# Tuning a helical minibinder against a phasin domain

A tryptophan on one of the target's helices stands out in this site, with side chains from all three helices of the starting binder gathered around it. The target is a phasin domain-containing protein from Desulfosarcina ovata, and the design is an 82-residue minibinder.

Target sequence: MEYSQMTKRVLDFQKMSFDNWYNAVTSLQNQAVSMMDTVLDQSRWLPDDGRKAIQRWIHLCEQEGGRFKTYVDDGFTGIEKYISESKTTAPTKTKTTE

Starting binder: SPPAVLVAIPYILPEILQLIAPLRRRKGDDDDENERLKRRAESLLDQAKSIFDSALDDDDDPEITETFKEIIRFLERALRRQ

Predicted structure:
Amino acid sequence: MEYSQMTKRVLDFQKMSFDNWYNAVTSLQNQAVSMMDTVLDQSRWLPDDGRKAIQRWIHLCEQEGGRFKTYVDDGFTGIEKYISESKTTAPTKTKTTE
Amino acid sequence: SPPAVLVAIPYILPEILQLIAPLRRRKGDDDDENERLKRRAESLLDQAKSIFDSALDDDDDPEITETFKEIIRFLERALRRQ
């Protein structure tokens, strides 16, 4: 087994592990959002500005999770691209003396 | 990790709201039960603040931070009226 193939298998496992973790976190977040929606509907004492602040904060948390997922995915894609380019393009030693 | 911690606070906030609702409806003096509910709500509020402070700071995500502080100020005012 080539080192590049072993590296690719380790990378795939790490990506799958991250995806599974992110899906679990997102599932918990969706449950929390559903509970909050129910409680906010039941909280008639809550002024509109307080209600909107809570809903906005939850939305910001969801967006932050999505940005984090995208950032990590881009990192994996960059590593995969580096590995593919190293395998496809033979190293060419080019010395430029100036 | 910030996403995992930010899930914990959304589970705490609904509990605080549910504790405040009966406090507002009980204007008569059931002092022992009202005080217990108020102490529980204040404890959860402090816990949410501690979790947030350990997970994020103003420089990392100022919009999330400022909106959280707005919610905390609102809840603190609601509890003081009790």
């Amino acid at each position: 087994m080539e080192y590049s193939q072993m590296t690719k298998r380790v990378l795939d496992f790490q990506k799958m592990s991250f995806d599974n973790w992110y899906n679990a976190v997102t599932s918990l977040q969706n449950q929390a959002v559903s509970m909050m929606d129910t409680v906010l509907d039941q909280s008639r004492w809550l002024p509109d500005d307080g209600r909107k602040a809570i809903q906005r904060w939850i939305h910001l948390c969801e967006q932050e999770g999505g940005r984090f997922k995208t950032y990590v995915d881009d990192g994996f894609t960059g590593i995969e691209k580096y590995i593919s380019e190293s395998k496809t393009t033979a190293p060419t030693k080019t010395k430029t003396t100036e | 990790s910030p996403p995992a911690v930010l899930v914990a606070i959304p589970y705490i906030l609904p509990e605080i709201l549910q504790l405040i609702a009966p406090l507002r409806r009980r204007k008569g003096d059931d002092d022992d039960e009202n005080e217990r509910l108020k102490r529980r709500a204040e404890s959860l509020l402090d816990q949410a603040k501690s979790i947030f402070d350990s997970a994020l700071d103003d420089d990392d995500d100022p919009e999330i931070t400022e909106t959280f502080k707005e919610i905390i100020r609102f809840l603190e005012r609601a509890l003081r009226r009790q």

All structures and outcomes here are model predictions, untested by experiment. Each trial modifies the best design so far, called the reference, and its changes are carried forward only if it ranks better.

## 1. P10->L

Binder P10, in helix 1, rests against that tryptophan, target W57. The calculation favors leucine, which enters the reference. L10 keeps W57 and also reaches target A32, V33, M36, I58 and C61. Removing a mid-helix proline probably steadies the helix, and the added packing may contribute.

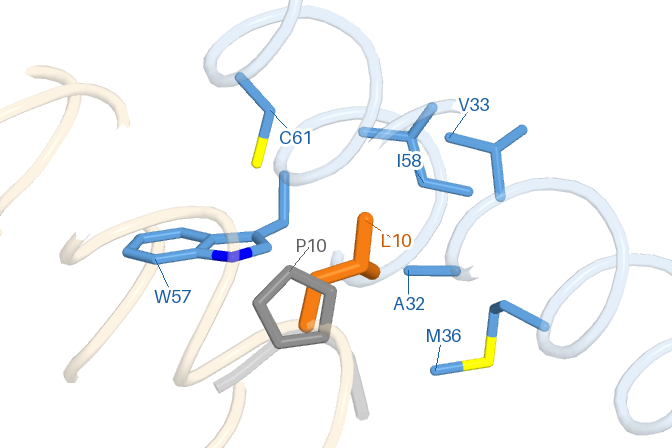
P10->L (old side chain gray, new orange) among target A32, M36, W57 and I58 (blue). Each close-up shows one of several predicted models, with close polar atoms joined by dashes; the text counts only contacts that most of the models share.

## 2. L17->E

Further along helix 1, L17 lies against target M36, V39, W45 and I54. With glutamate, the model finds the design less likely to bind. E17 retains V39 and W45 but loses M36 and I54, probably because a carboxylate is costly to bury among nonpolar side chains.

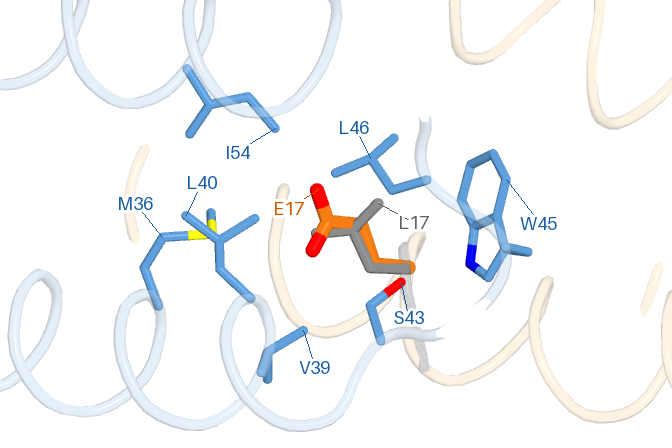
L17->E with target M36, V39, W45 and I54.

## 3. L6->M, Y11->F, P14->I

In helix 1, L6 touches target W57, C61 and E64. Y11 meets target L28, A32 and M35, hydrogen bonding to the L28 backbone, and P14 meets target M35, M36 and V39.

Together the changes are predicted to stabilize the complex, and all join the reference. M6 trades E64 for target Q29 and I58, F11 gives up the hydrogen bond, and I14 keeps both methionines. A flexible side chain at 6 or the loss of another proline could be responsible, but the effects cannot be separated.

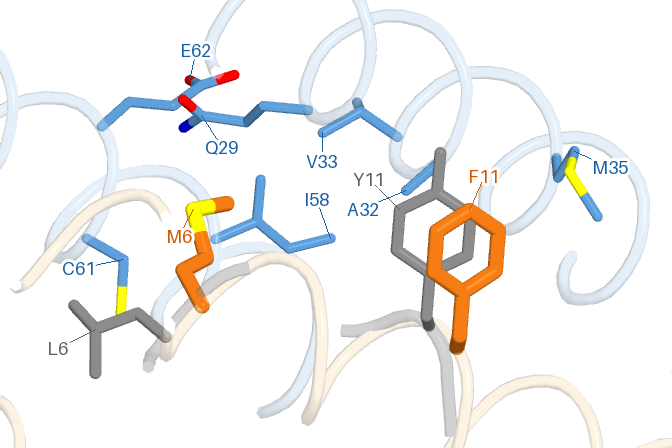
L6->M and Y11->F near target Q29, A32, M35 and I58.

## 4. F74->N

F74, in binder helix 3, covers target loop residues W45, L46 and P47, along with G50. Asparagine ranks about level with the reference. Of these partners N74 keeps only G50, suggesting that the ring's loop contacts add little.

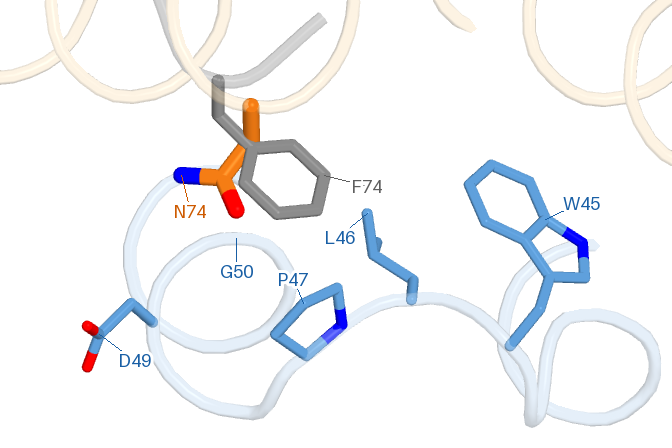
F74->N beside target W45, L46, P47 and G50.

## 5. K27->P

K27 sits in a binder loop without lasting target contact. Proline is expected neither to help nor to hurt. It also stays clear of the target, and the loop apparently accommodates its rigidity.

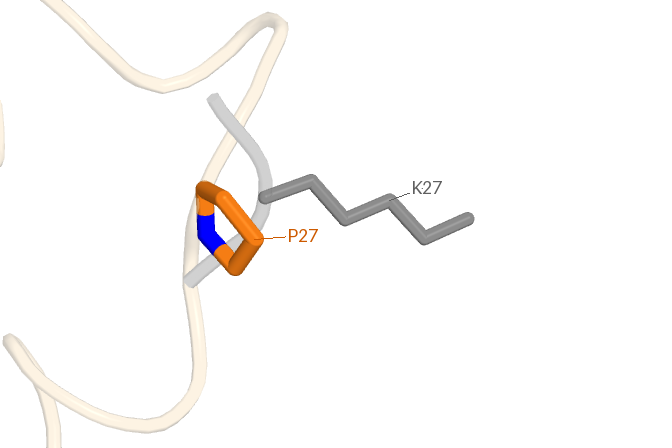
K27->P, with no target residue close enough to draw.

## 6. S1->L, F11->M, I64->S

The binder's terminal S1 touches target W21, F11 contacts target A32 and M35, and I64 in helix 3 leans on target W57 and L60. The calculation disfavors this combination. Each new side chain only grazes the target. Thinner nonpolar packing at 11 and 64 is a plausible cause, though no change is isolated.

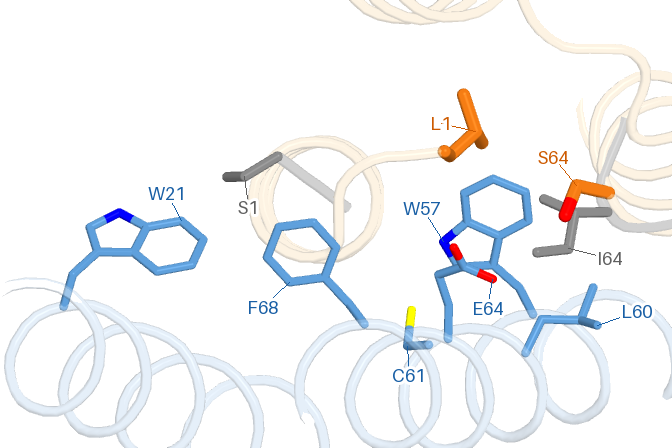
I64->S and S1->L near target W21, W57, L60 and E64.

## 7. E63->R

Binder E63, in helix 3, rests on target L60. Reversing its charge leaves the ranking essentially unchanged. R63 keeps that contact while approaching the like-charged target R56, a repulsion that solvent may soften.

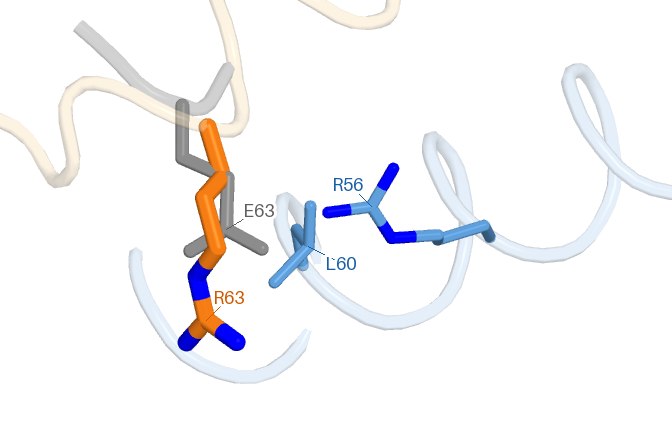
E63->R beside target R56 and L60.

## 8. I14->V

Binder I14 nestles against target M35 and M36. By the model, valine is about as likely to bind. It reaches both methionines, so isoleucine's extra carbon seems dispensable.

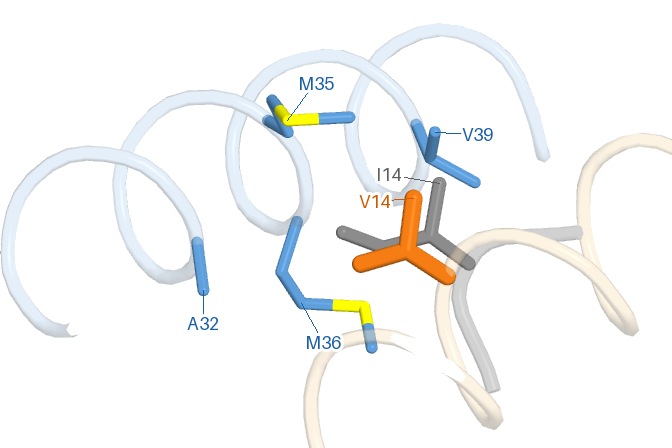
I14->V with target A32, M35, M36 and V39.

## 9. F74->Y

This change adds a hydroxyl to the binder ring lying over target W45, L46, P47 and G50. The calculation shows no clear preference. Y74 contacts target D49 and G50 instead, again implying little dependence on the original loop packing.

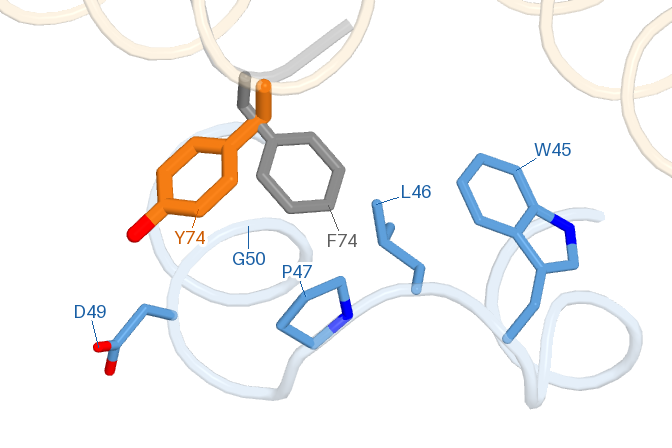
F74->Y near target W45, P47, D49 and G50.

## 10. P3->W

P3, at the start of binder helix 1, touches only target F68. Tryptophan is predicted to stabilize the complex and becomes part of the reference.

W3 packs against target W21, Y22, V25, T26 and Q29 on one helix and E64 and G65 on another. It also hydrogen bonds to Q29 and the backbone of target C61. The broad indole probably fills space between the helices that proline leaves open, with glycine's lack of a side chain making room.

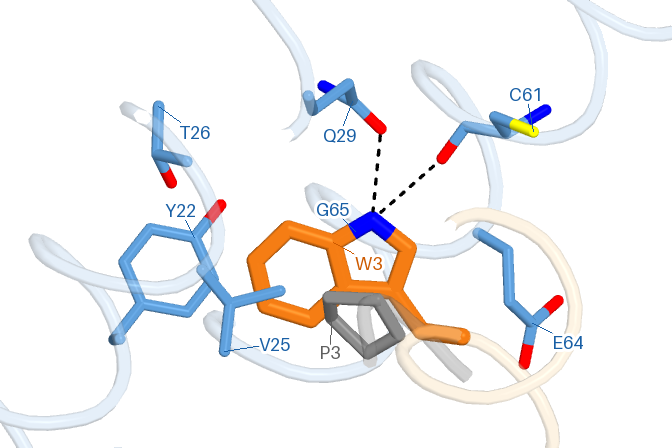
P3->W among target Y22, V25, Q29, C61 and G65.

## 11. I64->Y, T67->Y, F74->Q

In binder helix 3, I64 and T67 both touch target W57 and L60, T67 also meets target R56, and F74 covers the target loop. The triple change ranks much like the reference. Y64 keeps W57, Y67 exchanges it for target A53, and Q74 retains target P47 and G50. This face may be permissive, or gains and losses may cancel.

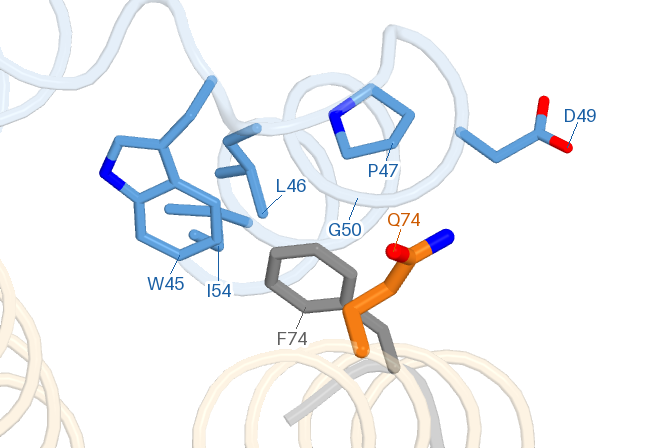
F74->Q beside target W45, P47, D49 and G50.

## 12. L45->I

Binder L45, in helix 2, has no persistent contact with the target. Isoleucine has no evident effect on the predicted stability of the complex, as seems reasonable for a conservative swap that stays outside the interface.

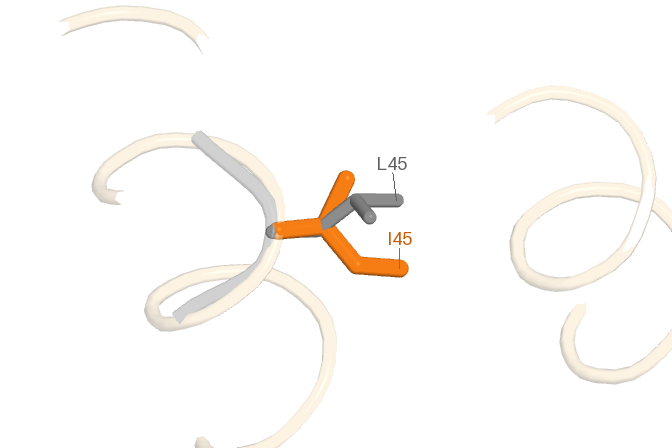
L45->I, with no target residue in drawing range.

## 13. F74->L

Leucine replaces the binder ring that spans target W45, L46, P47 and G50. The ranking holds steady. L74 keeps all but W45, and since polar and aromatic replacements fare similarly, this position appears broadly tolerant.

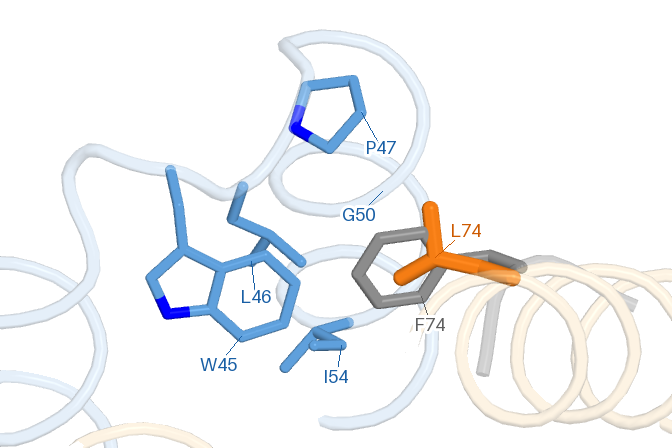
F74->L with target W45, L46, P47 and G50.

## 14. I20->V

I20, late in binder helix 1, touches target W45. Valine is neither favored nor disfavored by the calculation. It preserves the contact, for which a smaller branched side chain apparently suffices.

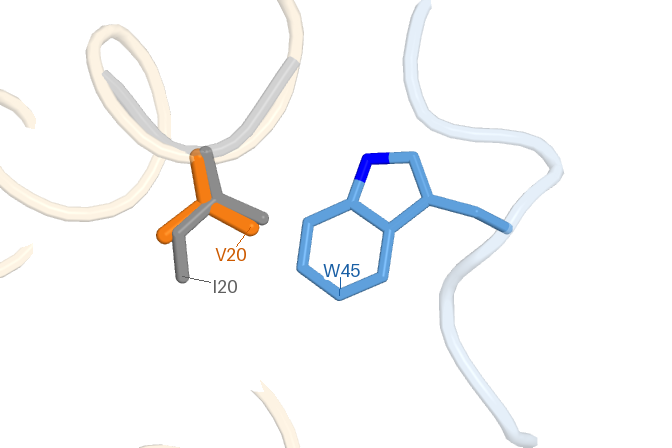
I20->V against target W45.

## 15. S1->K, W3->V, F68->I

Binder S1 now hydrogen bonds to target E64 and touches target F68. W3 bridges the target helices, while the binder's own F68, in helix 3, contacts target W57.

This set ranks far worse. K1 scarcely reaches the target, and V3 keeps only target E64 and G65, losing both hydrogen bonds. I68 still meets W57. Given trial 10, removal of the indole is the likeliest cause, although the other changes may share in the loss.

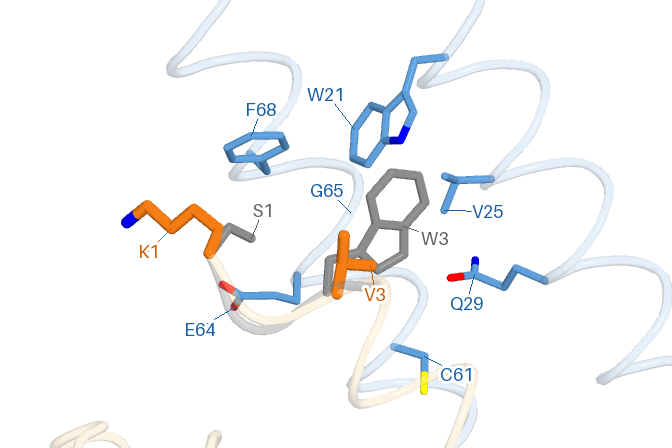
W3->V and S1->K near target W21, V25, Q29 and E64.

## 16. A4->R, R24->E, I64->V

In binder helix 1, A4 skims target W21 and V25, and R24 touches target W45. Binder I64 contacts target W57 and L60. The combination is expected to make little difference. R4 only brushes W21, while E24 and V64 keep their predecessors' partners, which may explain the tolerance.

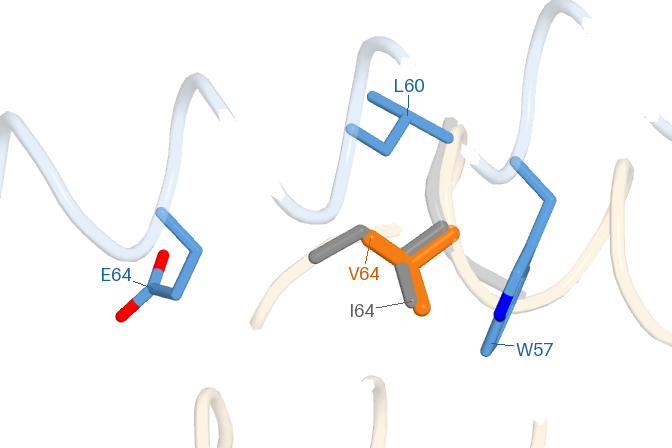
I64->V beside target W57, L60 and E64.

## 17. L10->A

Binder L10 now packs against target A32, W57 and I58. Alanine leaves the design about as likely to bind, by the model, although it makes only glancing contact with them. The gain in trial 1 may therefore owe more to removing proline than to adding bulk, or later changes may have made that bulk unnecessary.

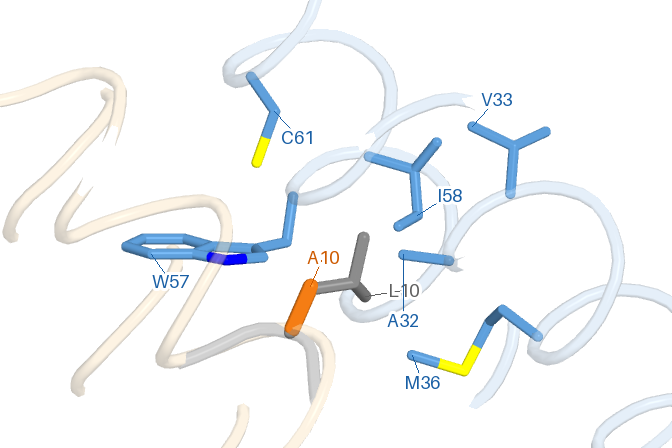
L10->A among target A32, M36, W57 and I58.

## What the predictions favor

The best design is the reference set in trial 10, carrying P3->W, L6->M, P10->L, Y11->F and P14->I. It ranks far better than the starting binder, and its interface is predicted with confidence.

Final binder: SPWAVMVAILFILIEILQLIAPLRRRKGDDDDENERLKRRAESLLDQAKSIFDSALDDDDDPEITETFKEIIRFLERALRRQ

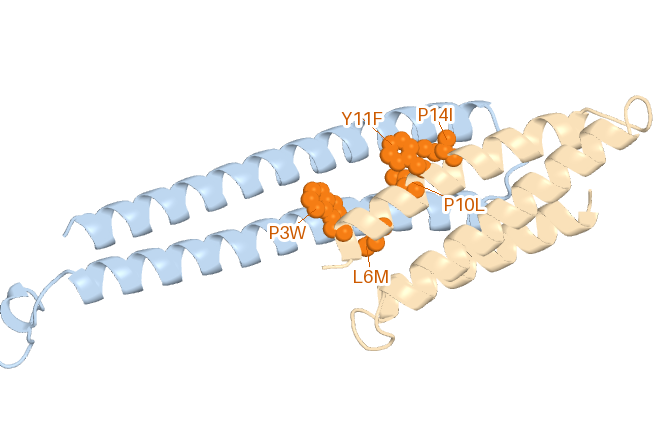
The final complex, with the target pale blue, the binder pale orange and changed side chains as orange spheres.

The predictions favor a largely nonpolar helix laid along the target's helices. Binder position 3 does best with tryptophan, which spans from target W21, V25 and Q29 to G65 and adds hydrogen bonds. Position 17 suits a hydrophobic residue such as leucine, facing target M36, V39 and W45. Leucine and alanine both serve at 10, as do isoleucine and valine at 14. M6 and F11 are supported only as part of a group.

Target W57 remains central, enclosed by binder M6, I9, L10, F52, I64, T67, F68 and I71, though several of these are never varied. Binder positions 27, 63 and especially 74 appear forgiving. The calculations argue against proline at 10 and glutamate at 17 and, less directly, against shrinking W3 or weakening the packing at 11 and 64 together.